The target was UPF0102 protein ELI_05985 from Erythrobacter litoralis.

Target sequence: MKRQIAERSGRDGERRAALWLRAKGWSILAQRVKTPRGEIDLVAKRGKLVAFVEVKWRKTRAELDHAIDEYRLSRVAAAAEAIAHDYAQDGEDYRIDVILLAPGSFPRHIANAWQP

Starting antibody Fv, numbered sequentially along each chain: VH: QVQLVESGGGVVRPGRSLRLSCAASGFTFSTYAMNWVRQAPGKGLEWVAYILGGEFFIYYRDSVKGRFTISRDDSKNTLYLQMNSLRTEDTAVYYCARSGEEISPGGYEYDPMDVWGLGTTVTVSS VL: DIVMTQSPLSLSVTPGEPASISCRSSQSVLDSFGNNYLDWYLQKPGHSPQLLIYLNSNRFSGVPDRFSGSGSGTEYTLKISRVEAEDVGVYYCMQSSYNPPTFGQGTKLEIK

Predicted complex (target, then binder):
């Protein structure tokens, strides 16, 4: 039960983040993409920019401050690098973004969250 | 040129309804979040409502929840505020405001209210 | 709701002199990435508000460099290095870290 609820909450968060990005003019190219280096929650594109998006959902705004760490972002970046050629064509850039969601707060879009 | 023009204000008695409109031009309306902000006579600014997209990102201040409905028609580049069960404390100038898209020096996206309309006046009195 | 408290509520400044307006939030509006969700607006007499500063320290396009924002967490300051006649109006801080967004009560700036 707890595991199934957590998976459903994660999928609901990913759907809400995808809706947010679409409302802001992004196209969603893929969701829950498996790679040799890990899983990517969303792949989105706007113009010539591809974003590999990590989605975090928490019960409270305060818990969002602990939702992201450097280790997790480095793993998302490695997964994105492994498949970037499939999504970012010649002349296109890619970056790692984070979308943070919590009840009682606006969605937060952290662009370019991985900066080695 | 980016422009927002409100209309639909007027004088009404408590318990009545009004619908405000905000006509947008000069930008791709459908991809921007929109806000209503009000200012009572001689008072400060008070955020009222927010909408992004069609239905999934709509927020209200508590004092208007259940009475006001924010909506938009992207084919007409128009934002709306349906105000029902109006009260004297709703008396204000109502501004529409666009949440723009800014990139901070660190690369973080942020959507401040970068463009405001001229305002339309709502007076609720008996 | 997050209460934003401005001081002073009114000030008169001789042209060419500096001005400073404080804004205090009832809770921190700083996130873990170092972003302070604190914006400043100016409402000139007879006009609608206009954005001056976003995320504490970033001047909006077209805003003169005599305007600067500083602070962190719960304490923020807007400074005008040399006040000009066109700076007259009411200045508002606003937090957007928590829903609903909330404004300070405003600071009226006048010229002596």
């Amino acid at each position: 039960m707890k595991r199934q609820i957590a998976e459903r909450s994660g999928r609901d968060g990913e759907r809400r983040a995808a809706l947010w990005l679409r409302a802001k003019g992004w196209s969603i190219l893929a969701q829950r993409v498996k790679t040799p280096r890990g899983e990517i929650d969303l792949v989105a594109k706007r113009g010539k920019l591809v974003a590999f998006v990590e989605v975090k959902w928490r019960k409270t705004r305060a818990e969002l401050d602990h939702a992201i760490d450097e280790y997790r972002l480095s793993r998302v970046a490695a997964a994105a690098e492994a498949i970037a050629h499939d999504y970012a064509q010649d002349g296109e850039d890619y970056r790692i973004d984070v979308i943070l969601l919590a009840p009682g707060s606006f969605p937060r879009h952290i662009a370019n969250a991985w900066q080695p | 040129q980016v422009q927002l023009v409100e209309s639909g204000g007027g004088v009404v008695r408590p318990g009545r309804s009004l619908r405000l409109s905000c006509a947008a031009s000069g930008f791709t309306f459908s991809t921007y979040a929109m806000n209503w902000v009000r200012q009572a006579p001689g008072k400060g600014l008070e955020w009222v409502a927010y909408i992004l997209g069609g239905e999934f990102f709509i927020y209200y201040r508590d004092s208007v929840k259940g009475r006001f409905t924010i909506s938009r028609d992207d084919s007409k580049n128009t934002l709306y505020l349906q105000m029902n069960s109006l009260r004297t404390e709703d008396t204000a100038v109502y501004y529409c405001a666009r949440s723009g898209e800014e990139i901070s020096p660190g690369g973080y996206e942020y959507d401040p209210m970068d463009v405001w309309g001229l305002g339309t006046t709502v007076t609720v009195s008996s | 709701d997050i209460v934003m408290t401005q001081s002073p509520l009114s000030l008169s400044v001789t042209p060419g002199e500096p001005a400073s307006i404080s804004c205090r939030s009832s809770q921190s509006v700083l996130d873990s990435f170092g972003n302070n969700y604190l914006d400043w607006y100016l409402q000139k007499p007879g006009h609608s508000p206009q954005l001056l500063i976003y995320l504490n320290s970033n001047r909006f396009s077209g805003v003169p460099d005599r305007f600067s924002g500083s602070g962190s967490g719960t304490e923020y300051t807007l400074k005008i290095s040399r006040v000009e006649a066109e700076d007259v109006g009411v200045y508002y801080c606003m937090q957007s870290s928590y829903n609903p967004p909330t404004f300070g009560q405003g600071t009226k700036l006048e010229i002596k």

Nothing was measured in a laboratory: every structure and outcome here was a computed prediction.

## Variant 1

Heavy-chain Ala33Gly with light-chain Ser32Gly/Tyr98Glu was predicted to improve binding slightly over the starting antibody. Light-chain Tyr98 had rested against target Arg61. Glutamate kept that contact and added a salt bridge, its negative charge complementing the arginine. Light-chain Ser32 had touched target Asp65 and hydrogen-bonded to its backbone, whereas glycine bonded to Asp65 through its own backbone. Heavy-chain position 33 had no steady target contact before or after.

The new charge pair was a plausible contributor, but the changes came together and none could be credited alone. This variant became the template, the best design so far and the basis for further changes.

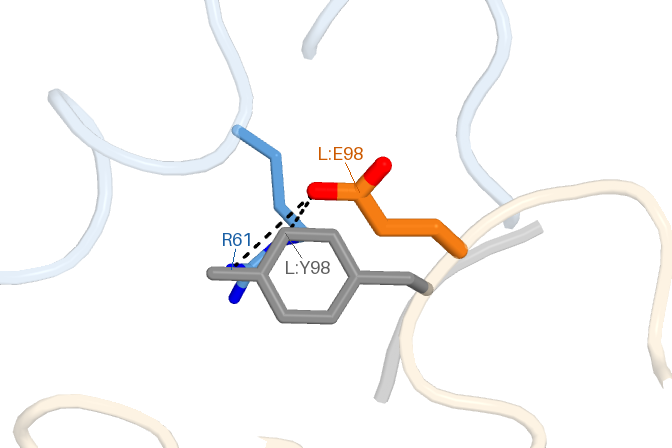
Light-chain Tyr98Glu beside target Arg61, with the old side chain in gray, the new one in orange and the target in blue. The close-ups each come from a single predicted structure, whose polar contacts are dashed; the text follows the consensus of the predictions, so the two can differ.

## Variant 2

With heavy-chain Thr31Met/Phe57Gln and light-chain Ser97Glu, computed binding went down sharply. In the template, heavy-chain Phe57 lay against target Arg16, Leu19, Trp20 and Pro107, and heavy-chain Thr31 against target Lys24 and Gly25. The backbone of light-chain Ser97 hydrogen-bonded to target Arg108.

The model could not place the variant reliably, so there were no new contacts to examine. Polar glutamine probably suited the largely hydrophobic patch less well than phenylalanine, although either other change may have contributed. The template was kept.

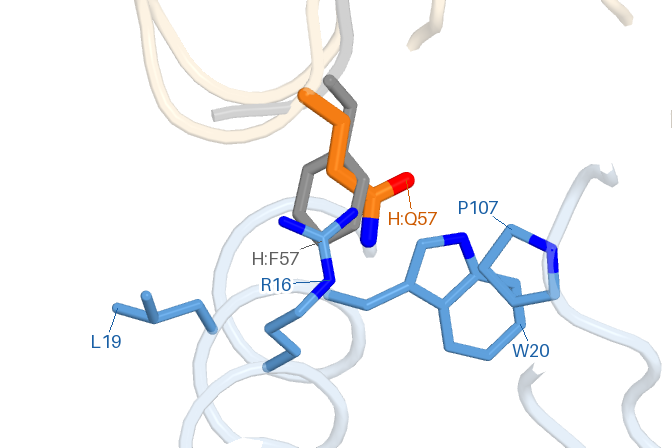
Heavy-chain Phe57Gln with target Arg16, Leu19, Trp20 and Pro107.

## Variant 3

The light-chain reversion Glu98Tyr left computed binding about the same. Tyrosine gave up the salt bridge to target Arg61 but still lay against that residue. Reversing a single change tests its share in a group's effect, and this result suggested that the salt bridge was not the main source of the earlier gain. Glutamate stayed in the template.

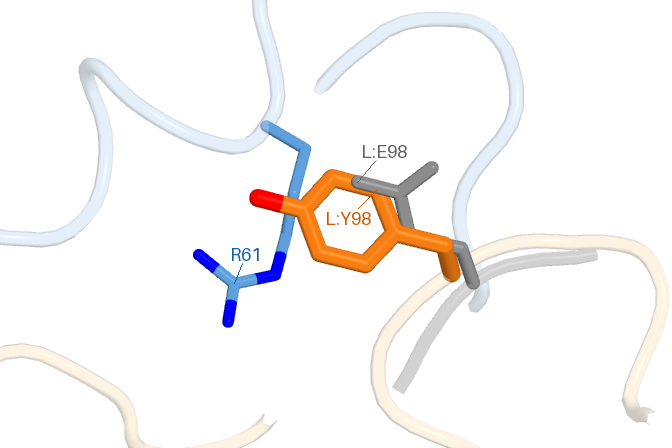
Light-chain Glu98Tyr beside target Arg61.

## Variant 4

Light-chain Tyr37Phe made the antibody slightly more likely to bind, by the model. Both rings sat against target Arg108, and heavy-chain Tyr108 now also contacted that arginine. Light-chain Tyr37 had already lost its hydrogen bond to target Arg108 in variant 1, so its hydroxyl may have had little to offer, while phenylalanine preserved the flat surface that suits arginine. The change was carried forward.

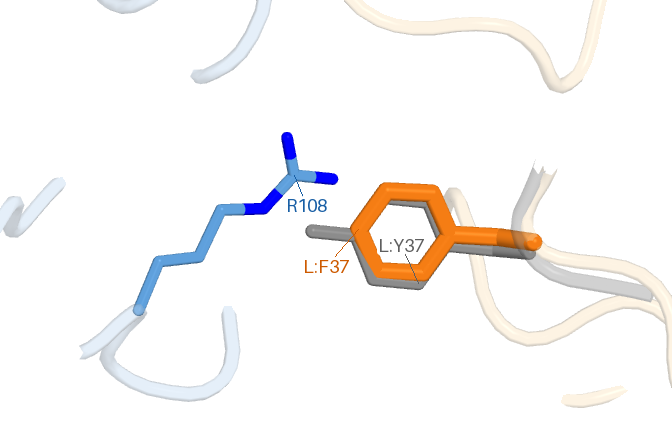
Light-chain Tyr37Phe beside target Arg108.

## Variant 5

Heavy-chain Tyr108Leu with light-chain Ser97Arg was predicted to be tolerated, without a gain. The heavy-chain leucine kept tyrosine's contact with target Arg108 and also reached target Ile110. At light-chain position 97, the backbone hydrogen bond moved from target Arg108 to Arg61. The new arginine formed a salt bridge with target Asp65 but brought its positive charge close to target Arg61, so attraction and repulsion may have offset each other. Neither change was adopted.

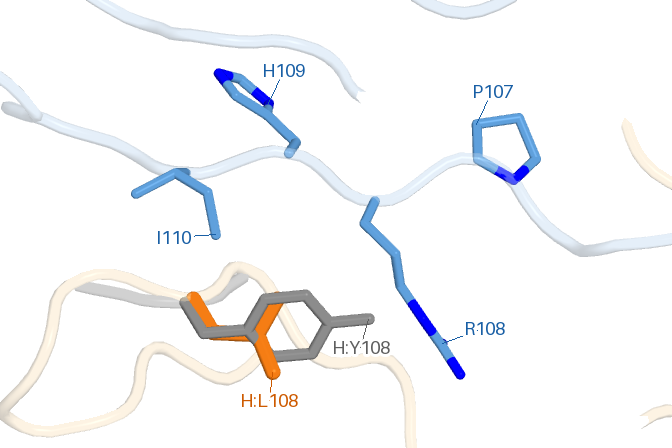
Heavy-chain Tyr108Leu with target Pro107, Arg108, His109 and Ile110.

## Variant 6

After heavy-chain Leu52Ile and light-chain Asn56Ala, computed binding was essentially unchanged. Isoleucine covered the same helical target residues as leucine, Trp20, Ala23 and Lys24, as might be expected of hydrophobic side chains of equal size. Light-chain position 56 made no lasting contact with the target in either form. The template stayed as it was.

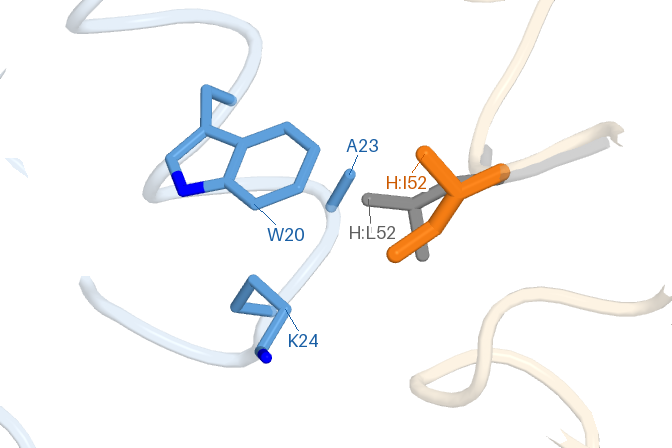
Heavy-chain Leu52Ile with target Trp20, Ala23 and Lys24.

## Variant 7

Heavy-chain Tyr108Leu with light-chain Phe33Tyr was predicted to be advantageous. Light-chain Phe33 had nestled among target Leu64, Asp65, Ile68 and Leu100. Tyrosine kept those contacts, reached target Ile110 and added hydrogen bonds to the target backbone at Leu64, Asp65, Ala67 and Ile68. A ring tipped with a hydroxyl can suit such a site, where hydrophobic side chains lie beside available backbone groups.

Heavy-chain Leu108 only grazed target Arg108, His109 and Ile110, whereas the tyrosine it replaced had rested on that arginine. The contacts pointed toward the light-chain change, but it was not tested alone. Both changes entered the template.

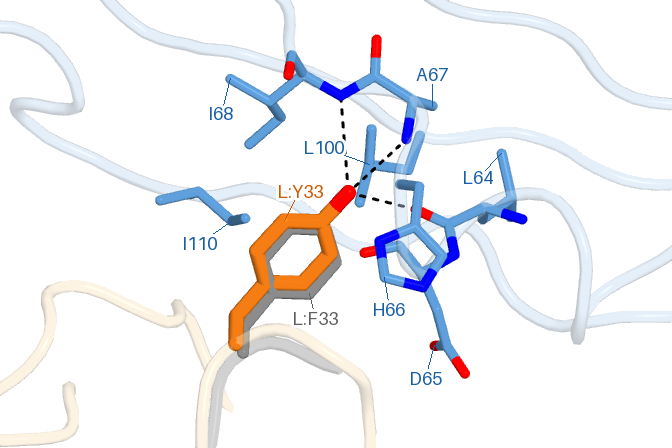
Light-chain Phe33Tyr with target Leu64 through Ile68, Leu100 and Ile110.

## Variant 8

Combining heavy-chain Gly106Tyr with light-chain Phe37Ala was predicted to impair binding. Alanine lost the contact that the light-chain ring had made with target Arg108, and light-chain Ser97 lost its backbone hydrogen bond to the same residue. Heavy-chain Tyr106, despite its bulk, merely brushed target Ile110, as glycine had. Removing the ring beside the arginine seemed the likelier cause, although replacing a flexible glycine could also have strained the heavy-chain loop. Both changes were dropped.

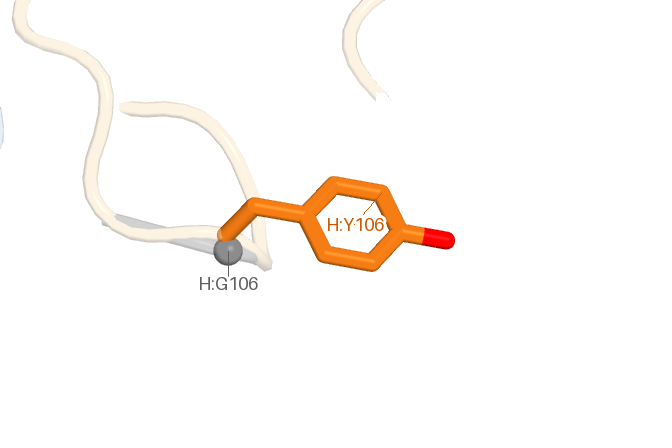
Heavy-chain Gly106Tyr, with no target residue near enough to be drawn.

## Variant 9

Computed binding went down with the light-chain reversion Gly32Ser. Serine again touched target Asp65 and bonded to its backbone, replacing the bond made by glycine's backbone. Next door, light-chain Tyr33 lost its own hydrogen bond to the backbone of target Asp65.

Because this change stood alone, it showed that the model preferred glycine here, perhaps because a residue without a side chain let the loop settle better against the target. The template kept glycine.

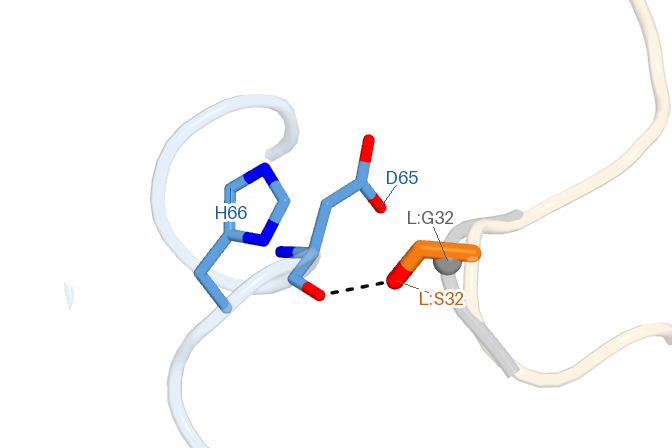
Light-chain Gly32Ser beside target Asp65 and His66.

## Variant 10

Heavy-chain Thr31Asp/Glu55Gly with light-chain Tyr33Thr was less likely to bind, by the model. Light-chain Thr33 contacted target Leu64 and Arg108 and made a backbone hydrogen bond with that leucine, but lacked tyrosine's reach to target Ile68, Leu100 and Ile110. Heavy-chain Asp31 only skimmed target Lys24 and Gly25, where threonine had sat closely. Heavy-chain Gly55 gained a backbone hydrogen bond to target Gln4, where glutamate had made no steady contact.

Losing the large ring from a hydrophobic site was a reasonable explanation, though the heavy-chain changes could not be excluded. The template was retained.

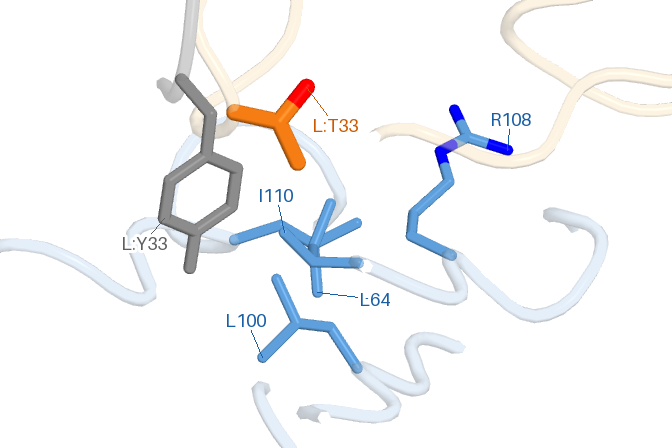
Light-chain Tyr33Thr, with the old binder laid onto the new pose, near target Leu64, Leu100, Arg108 and Ile110.

## Variant 11

With heavy-chain Thr31Ser and light-chain Ser97Thr, computed binding probably went down. Lacking threonine's methyl group, heavy-chain Ser31 exchanged close contact with target Lys24 and Gly25 for a glancing approach to Ala23 and Lys24. Heavy-chain Glu101 also lost its salt bridge to target Arg46. Light-chain Thr97 kept the backbone hydrogen bond to target Arg108 and added one through its side chain, which may not have made up for those losses. Neither change was kept.

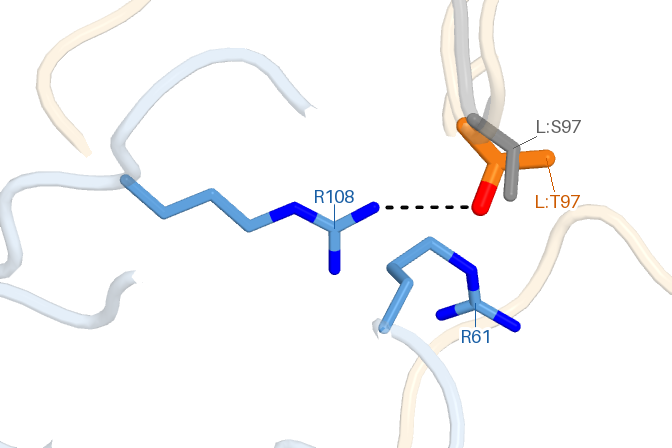
Light-chain Ser97Thr with target Arg61 and Arg108.

## Variant 12

Light-chain Ser97Tyr was predicted to be tolerated, with no net benefit. The backbone hydrogen bond to target Arg108 survived, while the larger side chain leaned on target Arg61 and hydrogen-bonded to target Asp65. Meanwhile, light-chain Tyr33 lost its bond to the backbone of that aspartate, and heavy-chain Glu101 its salt bridge to target Arg46. The gains and losses may have balanced, and serine remained in the template.

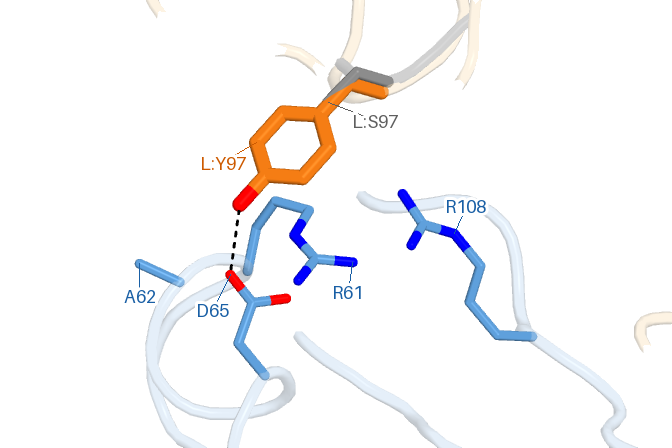
Light-chain Ser97Tyr with target Arg61, Ala62, Asp65 and Arg108.

## Variant 13

Heavy-chain Tyr50Leu/Phe57Val with light-chain Phe37Gln was predicted to be severely damaging. Heavy-chain Leu50 still met target Phe106, as tyrosine had. Heavy-chain Val57, however, made only faint contact with target Leu19 and Ala23, where phenylalanine had spanned Arg16, Leu19, Trp20 and Pro107. Light-chain Gln37 scarcely reached target Arg108, against which the ring had rested.

As in variant 2, a large predicted loss accompanied the removal of heavy-chain Phe57. That suggested an anchoring role, although neither variant isolated it. The changes were discarded.

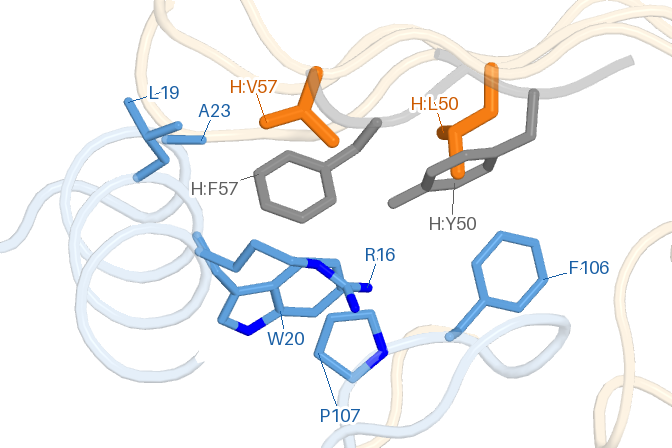
Heavy-chain Tyr50Leu/Phe57Val with target Arg16, Leu19, Trp20, Ala23, Phe106 and Pro107.

## Variant 14

Computed binding went up with heavy-chain Ile103Leu/Glu109Tyr. Heavy-chain Glu109 had formed a salt bridge with target Arg95. Tyrosine instead hydrogen-bonded to that arginine and lay against it, while preserving the contacts with target His109 and Ala111 and the backbone pairing with that histidine. Heavy-chain position 103 remained at the fringe of target Ala111, and heavy-chain Glu101 regained a salt bridge with target Lys24.

An aromatic surface plus a hydrogen bond may have served better than the charge pair, though the leucine could also have helped by shaping the loop. Both changes joined the template.

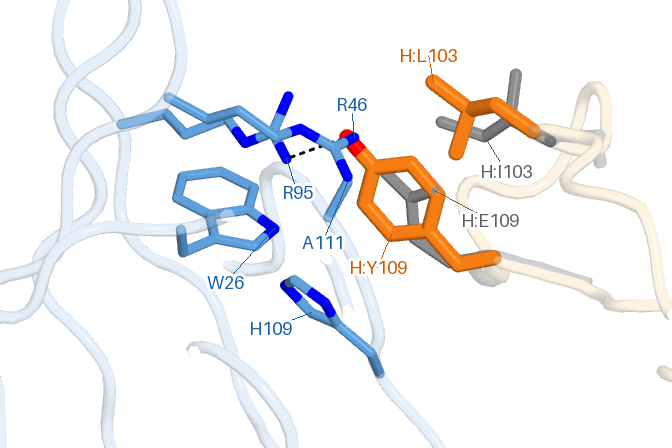
Heavy-chain Ile103Leu/Glu109Tyr with target Trp26, Arg46, Arg95, His109 and Ala111.

## Variant 15

Light-chain Tyr33Phe/Phe37Tyr made no appreciable difference to computed binding. Light-chain Phe33 lost the hydrogen bonds to the target backbone but kept the ring's contacts with target Leu64, Asp65, Ile68, Leu100 and Ile110. Light-chain Tyr37 sat against target Arg108, just as phenylalanine had. The rings therefore seemed to matter more than the placement of the hydroxyl, a reason for caution in attributing the gain in variant 7 to hydrogen bonds. The template was left unchanged.

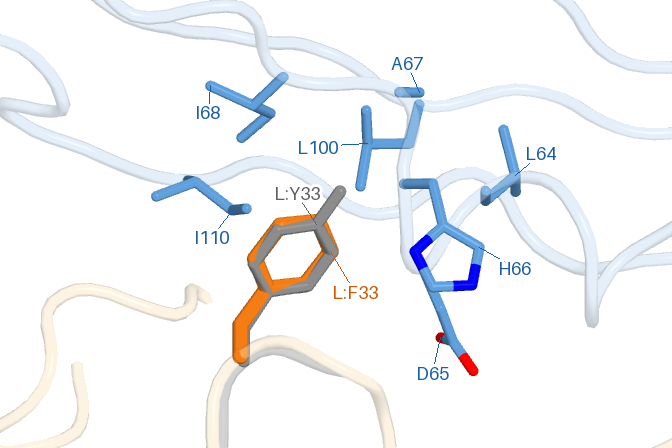
Light-chain Tyr33Phe with target Leu64 through Ile68, Leu100 and Ile110.

## The resulting design

Variant 14 was the best design overall. It had a confidently modelled interface and was far more likely to bind than the starting antibody, by the model. It carried heavy-chain Ala33Gly/Ile103Leu/Tyr108Leu/Glu109Tyr and light-chain Ser32Gly/Phe33Tyr/Tyr37Phe/Tyr98Glu.

Final sequence: VH: QVQLVESGGGVVRPGRSLRLSCAASGFTFSTYGMNWVRQAPGKGLEWVAYILGGEFFIYYRDSVKGRFTISRDDSKNTLYLQMNSLRTEDTAVYYCARSGEELSPGGLYYDPMDVWGLGTTVTVSS VL: DIVMTQSPLSLSVTPGEPASISCRSSQSVLDGYGNNFLDWYLQKPGHSPQLLIYLNSNRFSGVPDRFSGSGSGTEYTLKISRVEAEDVGVYYCMQSSENPPTFGQGTKLEIK

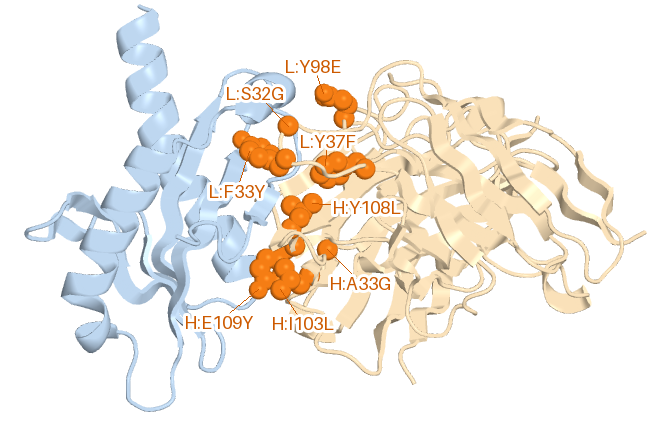
The whole final complex, with the target in pale blue, the binder in pale orange and the side chains that differ from the start as orange spheres.

## What the predictions favored

On the heavy chain, the predictions favored hydrophobic cover for the target helix around Leu19, Trp20 and Ala23, supplied by phenylalanine at position 57 and leucine or isoleucine at 52. Heavy-chain Tyr50 and Tyr59 met target Phe106, and heavy-chain Tyr109, introduced together with Leu103, engaged target Arg95 and His109. Acidic heavy-chain Glu101 and Asp111 paired with target Lys24, and the glutamate also with target Arg46, though neither acid was varied.

On the light chain, the predictions favored glycine at position 32, an aromatic ring at 33 for the site around target Leu64 and Ile68, and another ring at 37 against target Arg108, with a slight preference there for phenylalanine. Light-chain positions 97 and 98 were more permissive, each accepting tyrosine without a clear effect.

The predictions argued most directly against serine at light-chain position 32. With less certainty, because the changes came in groups, they also argued against replacing heavy-chain Thr31, and against exchanging the rings at heavy-chain position 57 or light-chain positions 33 and 37 for smaller, non-aromatic side chains.